The nanobody covered a strand edge and the neighbouring loops of a TonB C-terminal domain-containing protein from Lysobacter bugurensis.

Target sequence: MRHAPAFLLLIAALAPGLSVRAQESEYPQHMREVLEEHMRNAERHQGHPGKFAMYRRYVELDFGEGAFAREWTRRHGKRIAAPRPPLRAAGDGDPVSVNQPAPAYPPALARSGAGGTVVLVLSVDAEGAVTQVDVETSSGHAGLDAIAQATAYWWQFRPAYEHGNAVRSRVRVPVDFVPPR

Starting nanobody: QVQLVESGGGLVQAGGSLRLSCAASGRTYIIRGYGWFRQAPGKEREIVGAITLNDDKTYYADSVRGRVTISRDYAQNTVYLQMNSLKPEDTAVYYCAASLSMRVGPPLREERYDYWGQGTQVTVSS

Structure prediction before any mutation:
């Protein structure tokens, strides 16, 4: 009785030097579907740097460093640059900011010379979104506290990781308002 | 928690160039900005320039504007100070400093910096 060992020889016929190029065409179907889902979500969120970075990071975790850039280039060509990726943290660790635009200085408070440091404590979920912002220490000015707090809900993080899993965490961020003059 | 180490100082002729480096280690993910300061003998420490990490915006003292550039390496937690057209009055110990606060407004005052390096000597000869 003849077995069909030819499929094993086809696997062995791939030269060792081709391992670099095996990722997209060589993935099992369920992994290709995961990759496609992440890439579609990244495309859907090109206007949202935090969510874009999140789906990019999922691709990098599942398929290796550089996999997102290769797949993006293959889907969109080299002339279409992906949004600048956030700073990434390797493996387990604390949250890392992806996008933290500074609060606007309220004009009336700037003119009056109001300044100070508000200390915010952020609750960051496993998707890297800010879900709650507490004022730990007031700047001494309710208007500065309010704009810092409101702005912080728009910030994006890579979440904390424990044992390879994204987890909820808290982040302490001082915001220092220095009035002009 | 955070350590800063400057390097790249030395002796250089007037009109020359020098690049200083500041390597950050420890809990670097809490850093929100860097500043470069200098102190000449017998003088108070003064700002040279700063960078805010949320937008990579740079700020420079008037005395060095147009002659220095601050940049950083995102992957290496390193900040650079490129100095060109050096003058004898640029002779000083140069310090790197890190702020844990997000700054709203120019980050030019040293009391707003939480961690400091040991400094590196720059000497500009005539």
């Amino acid at each position: 009785m003849r077995h069909a060992p030819a499929f094993l020889l086809l696997i062995a016929a791939l030269a060792p030097g081709l391992s670099v190029r095996a990722q997209e065409s060589e993935y099992p179907q369920h992994m290709r579907e995961v990759l496609e889902e992440h890439m579609r979500n990244a495309e859907r969120h090109q206007g949202h740097p935090g969510k874009f970075a999140m789906y990019r990071r999922y691709v990098e975790l599942d398929f290796g460093e550089g996999a997102f850039a290769r797949e993006w280039t293959r889907r969109h060509g080299k002339r279409i640059a992906a949004p600048r990726p956030p700073l990434r943290a390797a493996g387990d660790g604390d949250p890392v900011s992806v996008n933290q635009p500074a609060p606007a200085y309220p004009p009336a408070l700037a003119r009056s010379g109001a300044g100070g440091t508000v200390v915010l404590v952020l609750s960051v979920d496993a998707e890297g979104a800010v879900t709650q912002v507490d004022v730990e220490t007031s700047s001494g000015h309710a208007g500065l506290d309010a704009i810092a707090q409101a702005t912080a809900y728009w910030w994006q993080f890579r979440p904390a990781y424990e044992h390879g899993n994204a987890v909820r965490s808290r982040v302490r961020v001082p915001v220092d308002f220095v009035p002009p003059r | 928690q955070v350590q800063l180490v400057e390097s790249g100082g030395g002796l250089v002729q007037a009109g020359g160039s020098l690049r200083l480096s500041c390597a950050a280690s420890g809990r670097t993910y809490i850093i929100r900005g860097y500043g470069w300061f200098r102190q000449a003998p017998g003088k108070e420490r003064e700002i040279v320039g700063a960078i805010t990490l949320n937008d990579d915006k740079t700020y420079y003292a008037d005395s060095v504007r147009g002659r220095v550039t601050i940049s950083r390496d995102y992957a290496q937690n390193t900040v650079y100070l490129q100095m060109n057209s050096l003058k004898p009055e640029d002779t000083a110990v140069y310090y790197c400093a890190a702020s844990l606060s997000m700054r709203v407004g120019p980050p030019l005052r040293e009391e707003r910096y939480d961690y400091w390096g040991q400094g590196t000597q720059v000497t500009v000869s005539s």

Nothing was measured in the lab: the structures were predicted, and each effect was judged from the modelled interface. Numbering runs sequentially along each chain, with no antibody scheme.

At the start, CDR3 lay along target residues P174 to V178, with binder M102 and V104 making backbone hydrogen bonds to that strand. Binder R103 and R112 formed salt bridges with target D176, while CDR1 and CDR2 reached target D94 and Q100. Each design was built on the best one so far, called the reference.

The first design changed D to Q at position 56, M to L at position 102 and R to Y at position 103. Predicted binding was stronger, and it became the reference. Binder L102 kept the backbone bonds and the packing on target Q100, A102 and W155, but lost V175. Binder Y103 traded a salt bridge for packing on target D176 and V178. Position 56, in CDR2, had no steady contact before or after. No single mutation could be credited.

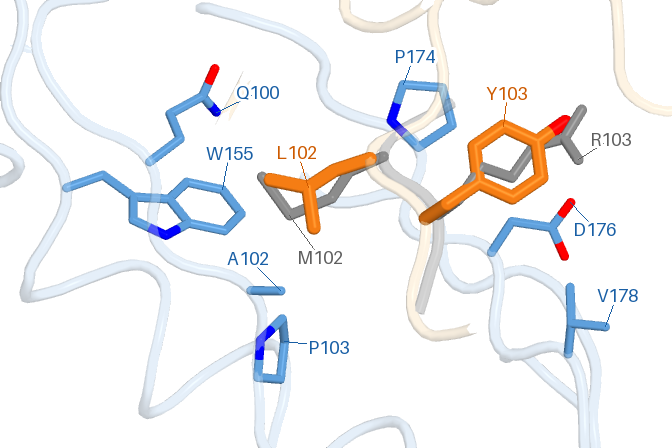
M to L at position 102 and R to Y at position 103 near target W155, D176 and V178, with old side chains gray, new ones orange and target residues blue. In every panel, a dashed line is a polar contact in that particular model; some don't hold up in repeat predictions, and the text doesn't count them.

Combining N to F at position 54, L to R at position 102 and R to L at position 112 made predicted binding much weaker. The model could not place this nanobody reliably. In the reference, binder N54 grazed target Q100 to A102, L102 sat against target W155, and R112 paired with target D176. Any of the three changes could have been responsible.

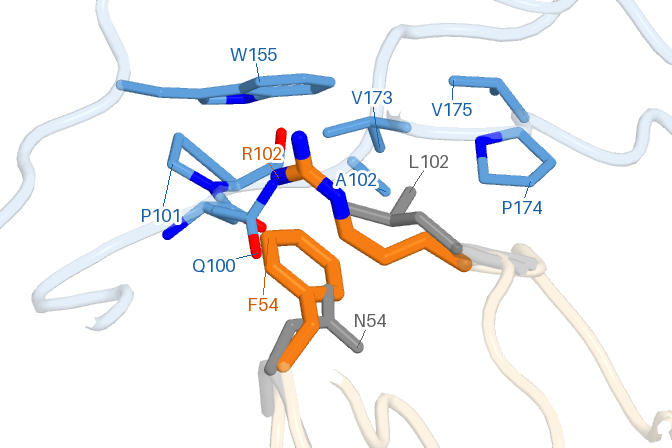
N to F at position 54 and L to R at position 102, overlaid on the reference pose near target Q100 and W155.

With L to R at position 102, Y to T at position 103 and R to L at position 112, predicted binding also fell sharply, and no dependable pose emerged. These mutations put a charge into a largely nonpolar site, shortened the side chain on target V178 and removed the remaining salt bridge partner of target D176.

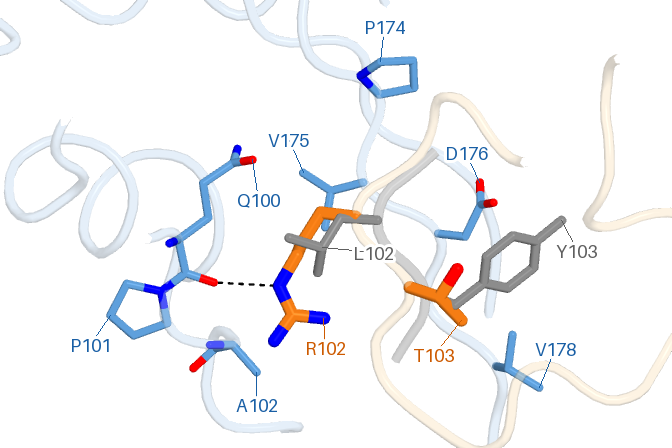
L to R at position 102 and Y to T at position 103 near target V175, D176 and V178.

R to Q at position 32, paired with L to R at position 102, gave far weaker predicted binding and an uncertain placement. Binder R32, in CDR1, had rested on target V173. Suspicion fell on R102, common to all three setbacks but not yet tested alone.

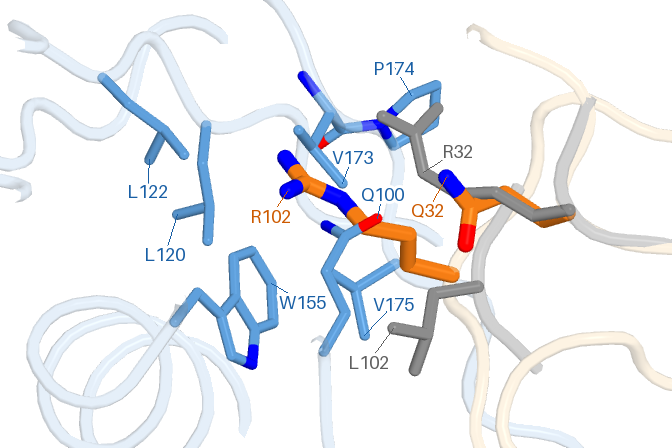
R to Q at position 32 and L to R at position 102, overlaid on the reference pose near target W155 and V173.

The next design joined R to Q at position 32 with Y to T at position 103. Predicted binding strengthened, making this the reference. Binder Q32 gave up target V173 and hydrogen-bonded to target Q100, while T103 only brushed target D176 and V178. The pose moved, and binder L102 lost its packing on target Q100. The new hydrogen bond may have helped, but the two mutations were not separated.

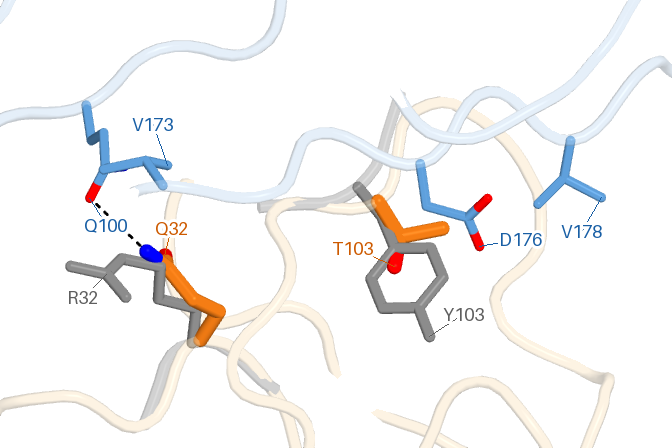
R to Q at position 32 and Y to T at position 103 near target Q100 and D176, with the old binder overlaid on the new pose.

On its own, L to R at position 102 left predicted binding much weaker, with no reliable pose. The leucine had packed on target W155 while its backbone bonded to target P174 and D176. A long, charged side chain probably fitted poorly there, which could account for the three earlier setbacks.

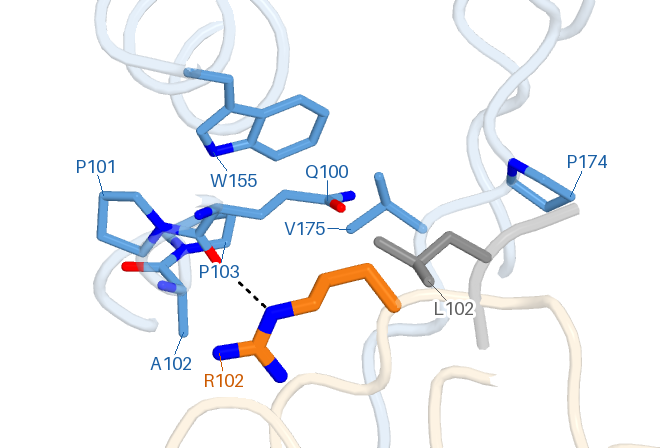
L to R at position 102 near target A102, W155 and V175.

N to F at position 54, in CDR2, caused a large drop in predicted binding. Where the asparagine had grazed target Q100 to A102, the ring packed on A102, and binder L102 regained target Q100. These added contacts did not explain the loss.

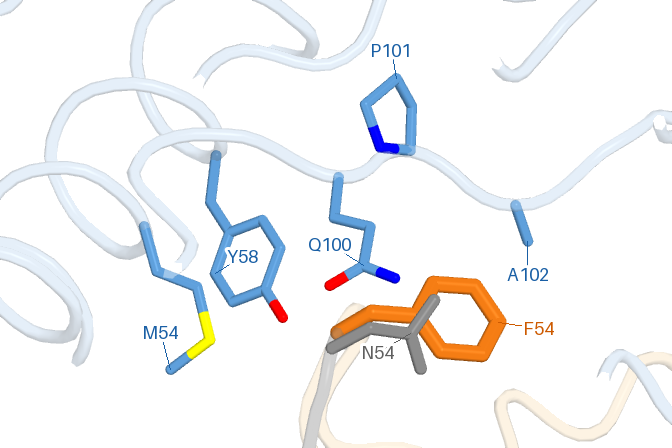
N to F at position 54 near target Q100, P101 and A102.

Y to S at position 29, in CDR1, led to stronger predicted binding and was carried forward. The tyrosine had lain against target D94 and V96, whereas the serine hydrogen-bonded to D94. A small polar group may have suited this acidic loop better than a bulky ring.

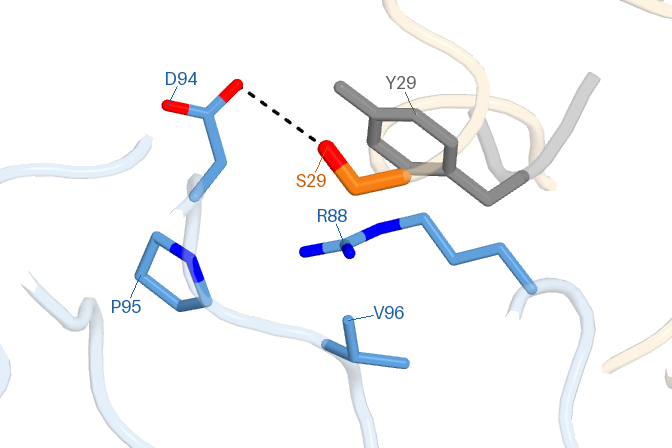
Y to S at position 29 near target D94 and V96.

After L to F at position 102 and P to T at position 106, predicted binding was far weaker and the pose was unresolved. Binder P106 had only skimmed target V178, though proline can also stiffen a loop. Crowding beside target W155 and a looser CDR3 were both possible causes.

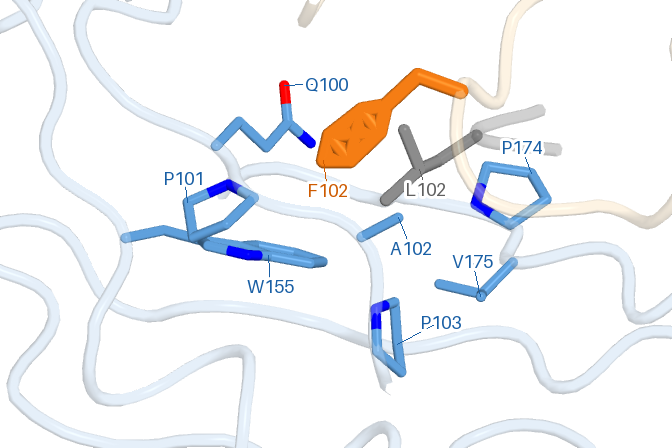
L to F at position 102, overlaid on the reference pose near target W155 and V175.

Another design carried L to V at position 53, S to I at position 101 and T to Y at position 103. Predicted binding weakened greatly. Binder I101 extended its packing from target P174 to V175 and D176, and Y103 and P106 settled on target V178, while position 53 still had no steady contact. However, the pose shifted, separating binder S29 from target D94 and binder Y74 from target P86. Gains along the strand may have come at the expense of the fit elsewhere.

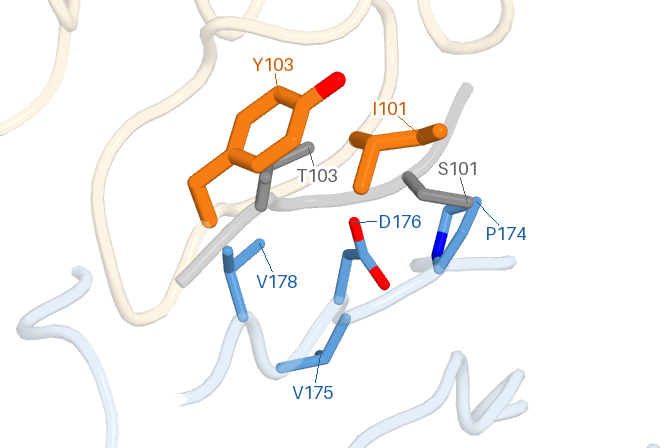
S to I at position 101 and T to Y at position 103 along target P174 to V178.

L to G at position 102 with V to M at position 104 produced much weaker predicted binding and no trustworthy pose. Glycine removed the side chain that met target W155. Methionine put a longer chain where valine had nestled against target P103, Y105 and F177. Either might have disturbed the backbone pairing.

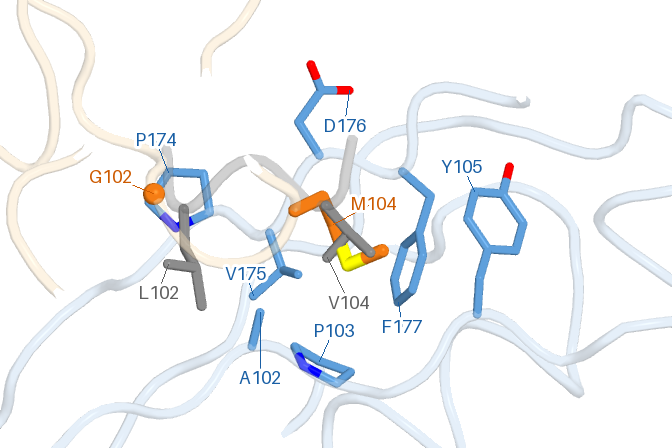
L to G at position 102 and V to M at position 104, overlaid on the reference pose near target Y105 and F177.

For S to F at position 101, predicted binding came out stronger, and this design became the reference. The serine had packed only on target P174, but the ring also covered target T117 and D176. That broader coverage apparently outweighed losing the hydrogen bond from binder S29 to target D94.

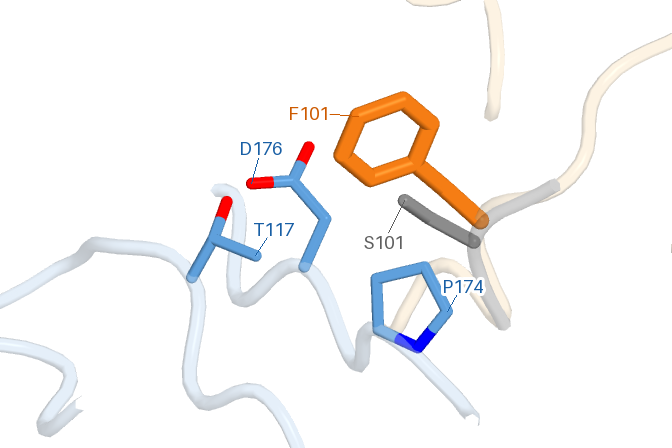
S to F at position 101 near target T117, P174 and D176.

F to V at position 101 together with V to I at position 104 made predicted binding far weaker. Binder V101 no longer reached target T117. Binder I104 kept the backbone bonds but exchanged target Y105 for A102 and V175, and the pose moved. Either lost contact could have mattered.

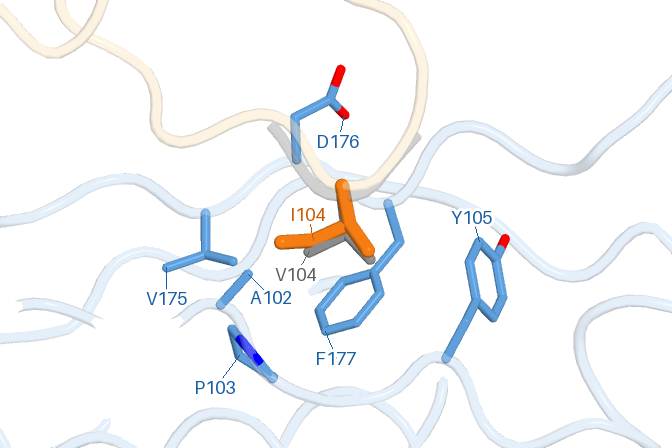
V to I at position 104 near target P103, Y105 and F177.

Much weaker predicted binding followed L to F at position 100, L to V at position 102 and V to F at position 104. Position 100 still just grazed target P174. Binder V102 lost target Q100 and A102 and picked up V173, while F104, like the isoleucine, left target Y105 for A102 and V175. The backbone bonds survived, and in the shifted pose binder S29 and P106 gained target V96 and V178. Strand pairing alone did not seem to be enough.

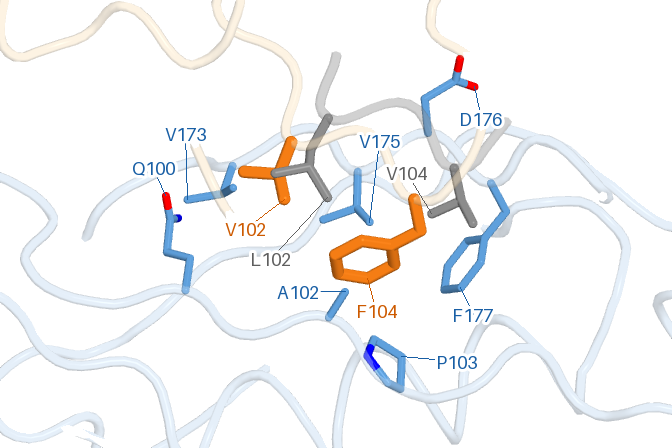
L to V at position 102 and V to F at position 104 near target A102, V175 and F177.

With only F to P at position 101, predicted binding weakened sharply. The proline kept target P174 and met target M54 in an altered pose, but lost T117 and D176. This supported a role for the aromatic ring's reach, although proline may also have distorted the backbone.

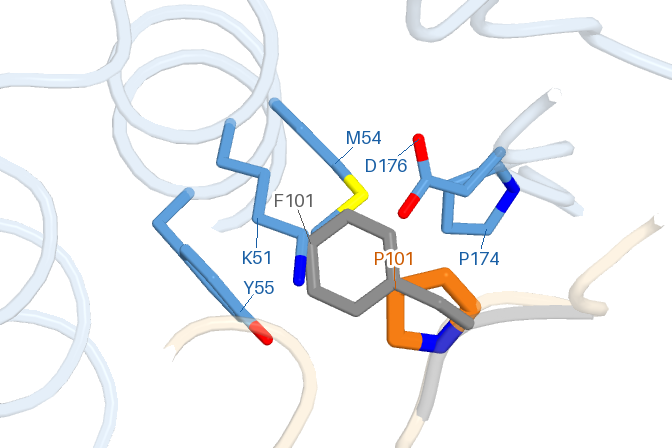
F to P at position 101 near target M54, P174 and D176, with the old binder overlaid on the new pose.

F to I at position 101 plus V to A at position 104 yielded far weaker predicted binding, and the model settled on no clear pose. Both side chains shrank, plausibly leaving gaps at target T117 and beside target Y105 and F177.

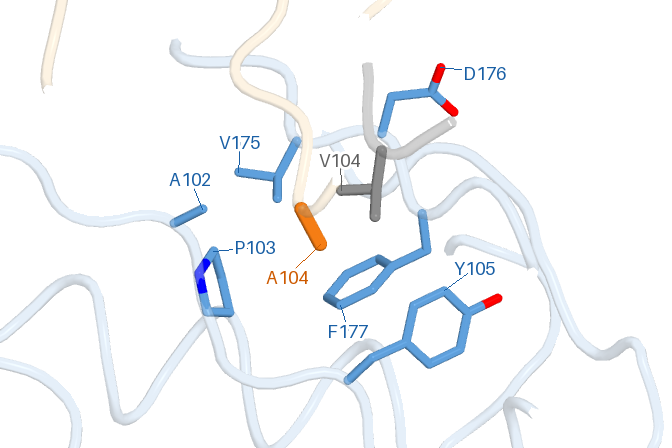
V to A at position 104 near target P103, Y105 and F177.

The best design overall was the one that introduced F101, with a confidently modelled interface and much stronger predicted binding than the start. It differed from the start by S29, Q32, Q56, F101, L102 and T103.

Final nanobody: QVQLVESGGGLVQAGGSLRLSCAASGRTSIIQGYGWFRQAPGKEREIVGAITLNDQKTYYADSVRGRVTISRDYAQNTVYLQMNSLKPEDTAVYYCAASLFLTVGPPLREERYDYWGQGTQVTVSS

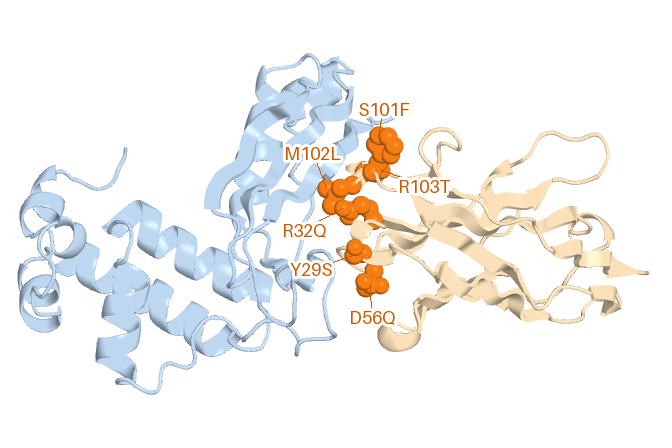
The final complex, with the target pale blue, the binder pale orange and side chains that differ from the start as orange spheres.

The predictions favored a CDR3 paired backbone to backbone with target P174, D176 and V178, carrying three closely fitted hydrophobic side chains. These were an aromatic ring at position 101 reaching target T117, leucine at 102 against target W155, and valine at 104 against target P103, Y105 and F177. Around this core they favored polar residues: binder N54 hydrogen-bonded to the backbone of target Q100, R27 and R112 formed salt bridges with target D94 and D176, and serine outdid tyrosine at 29. Position 103 needed neither charge nor bulk.

The clearest things to avoid were arginine at binder position 102, phenylalanine at 54 and proline at 101. Every design that replaced L102 or V104 had much weaker predicted binding, although V104 was never changed alone.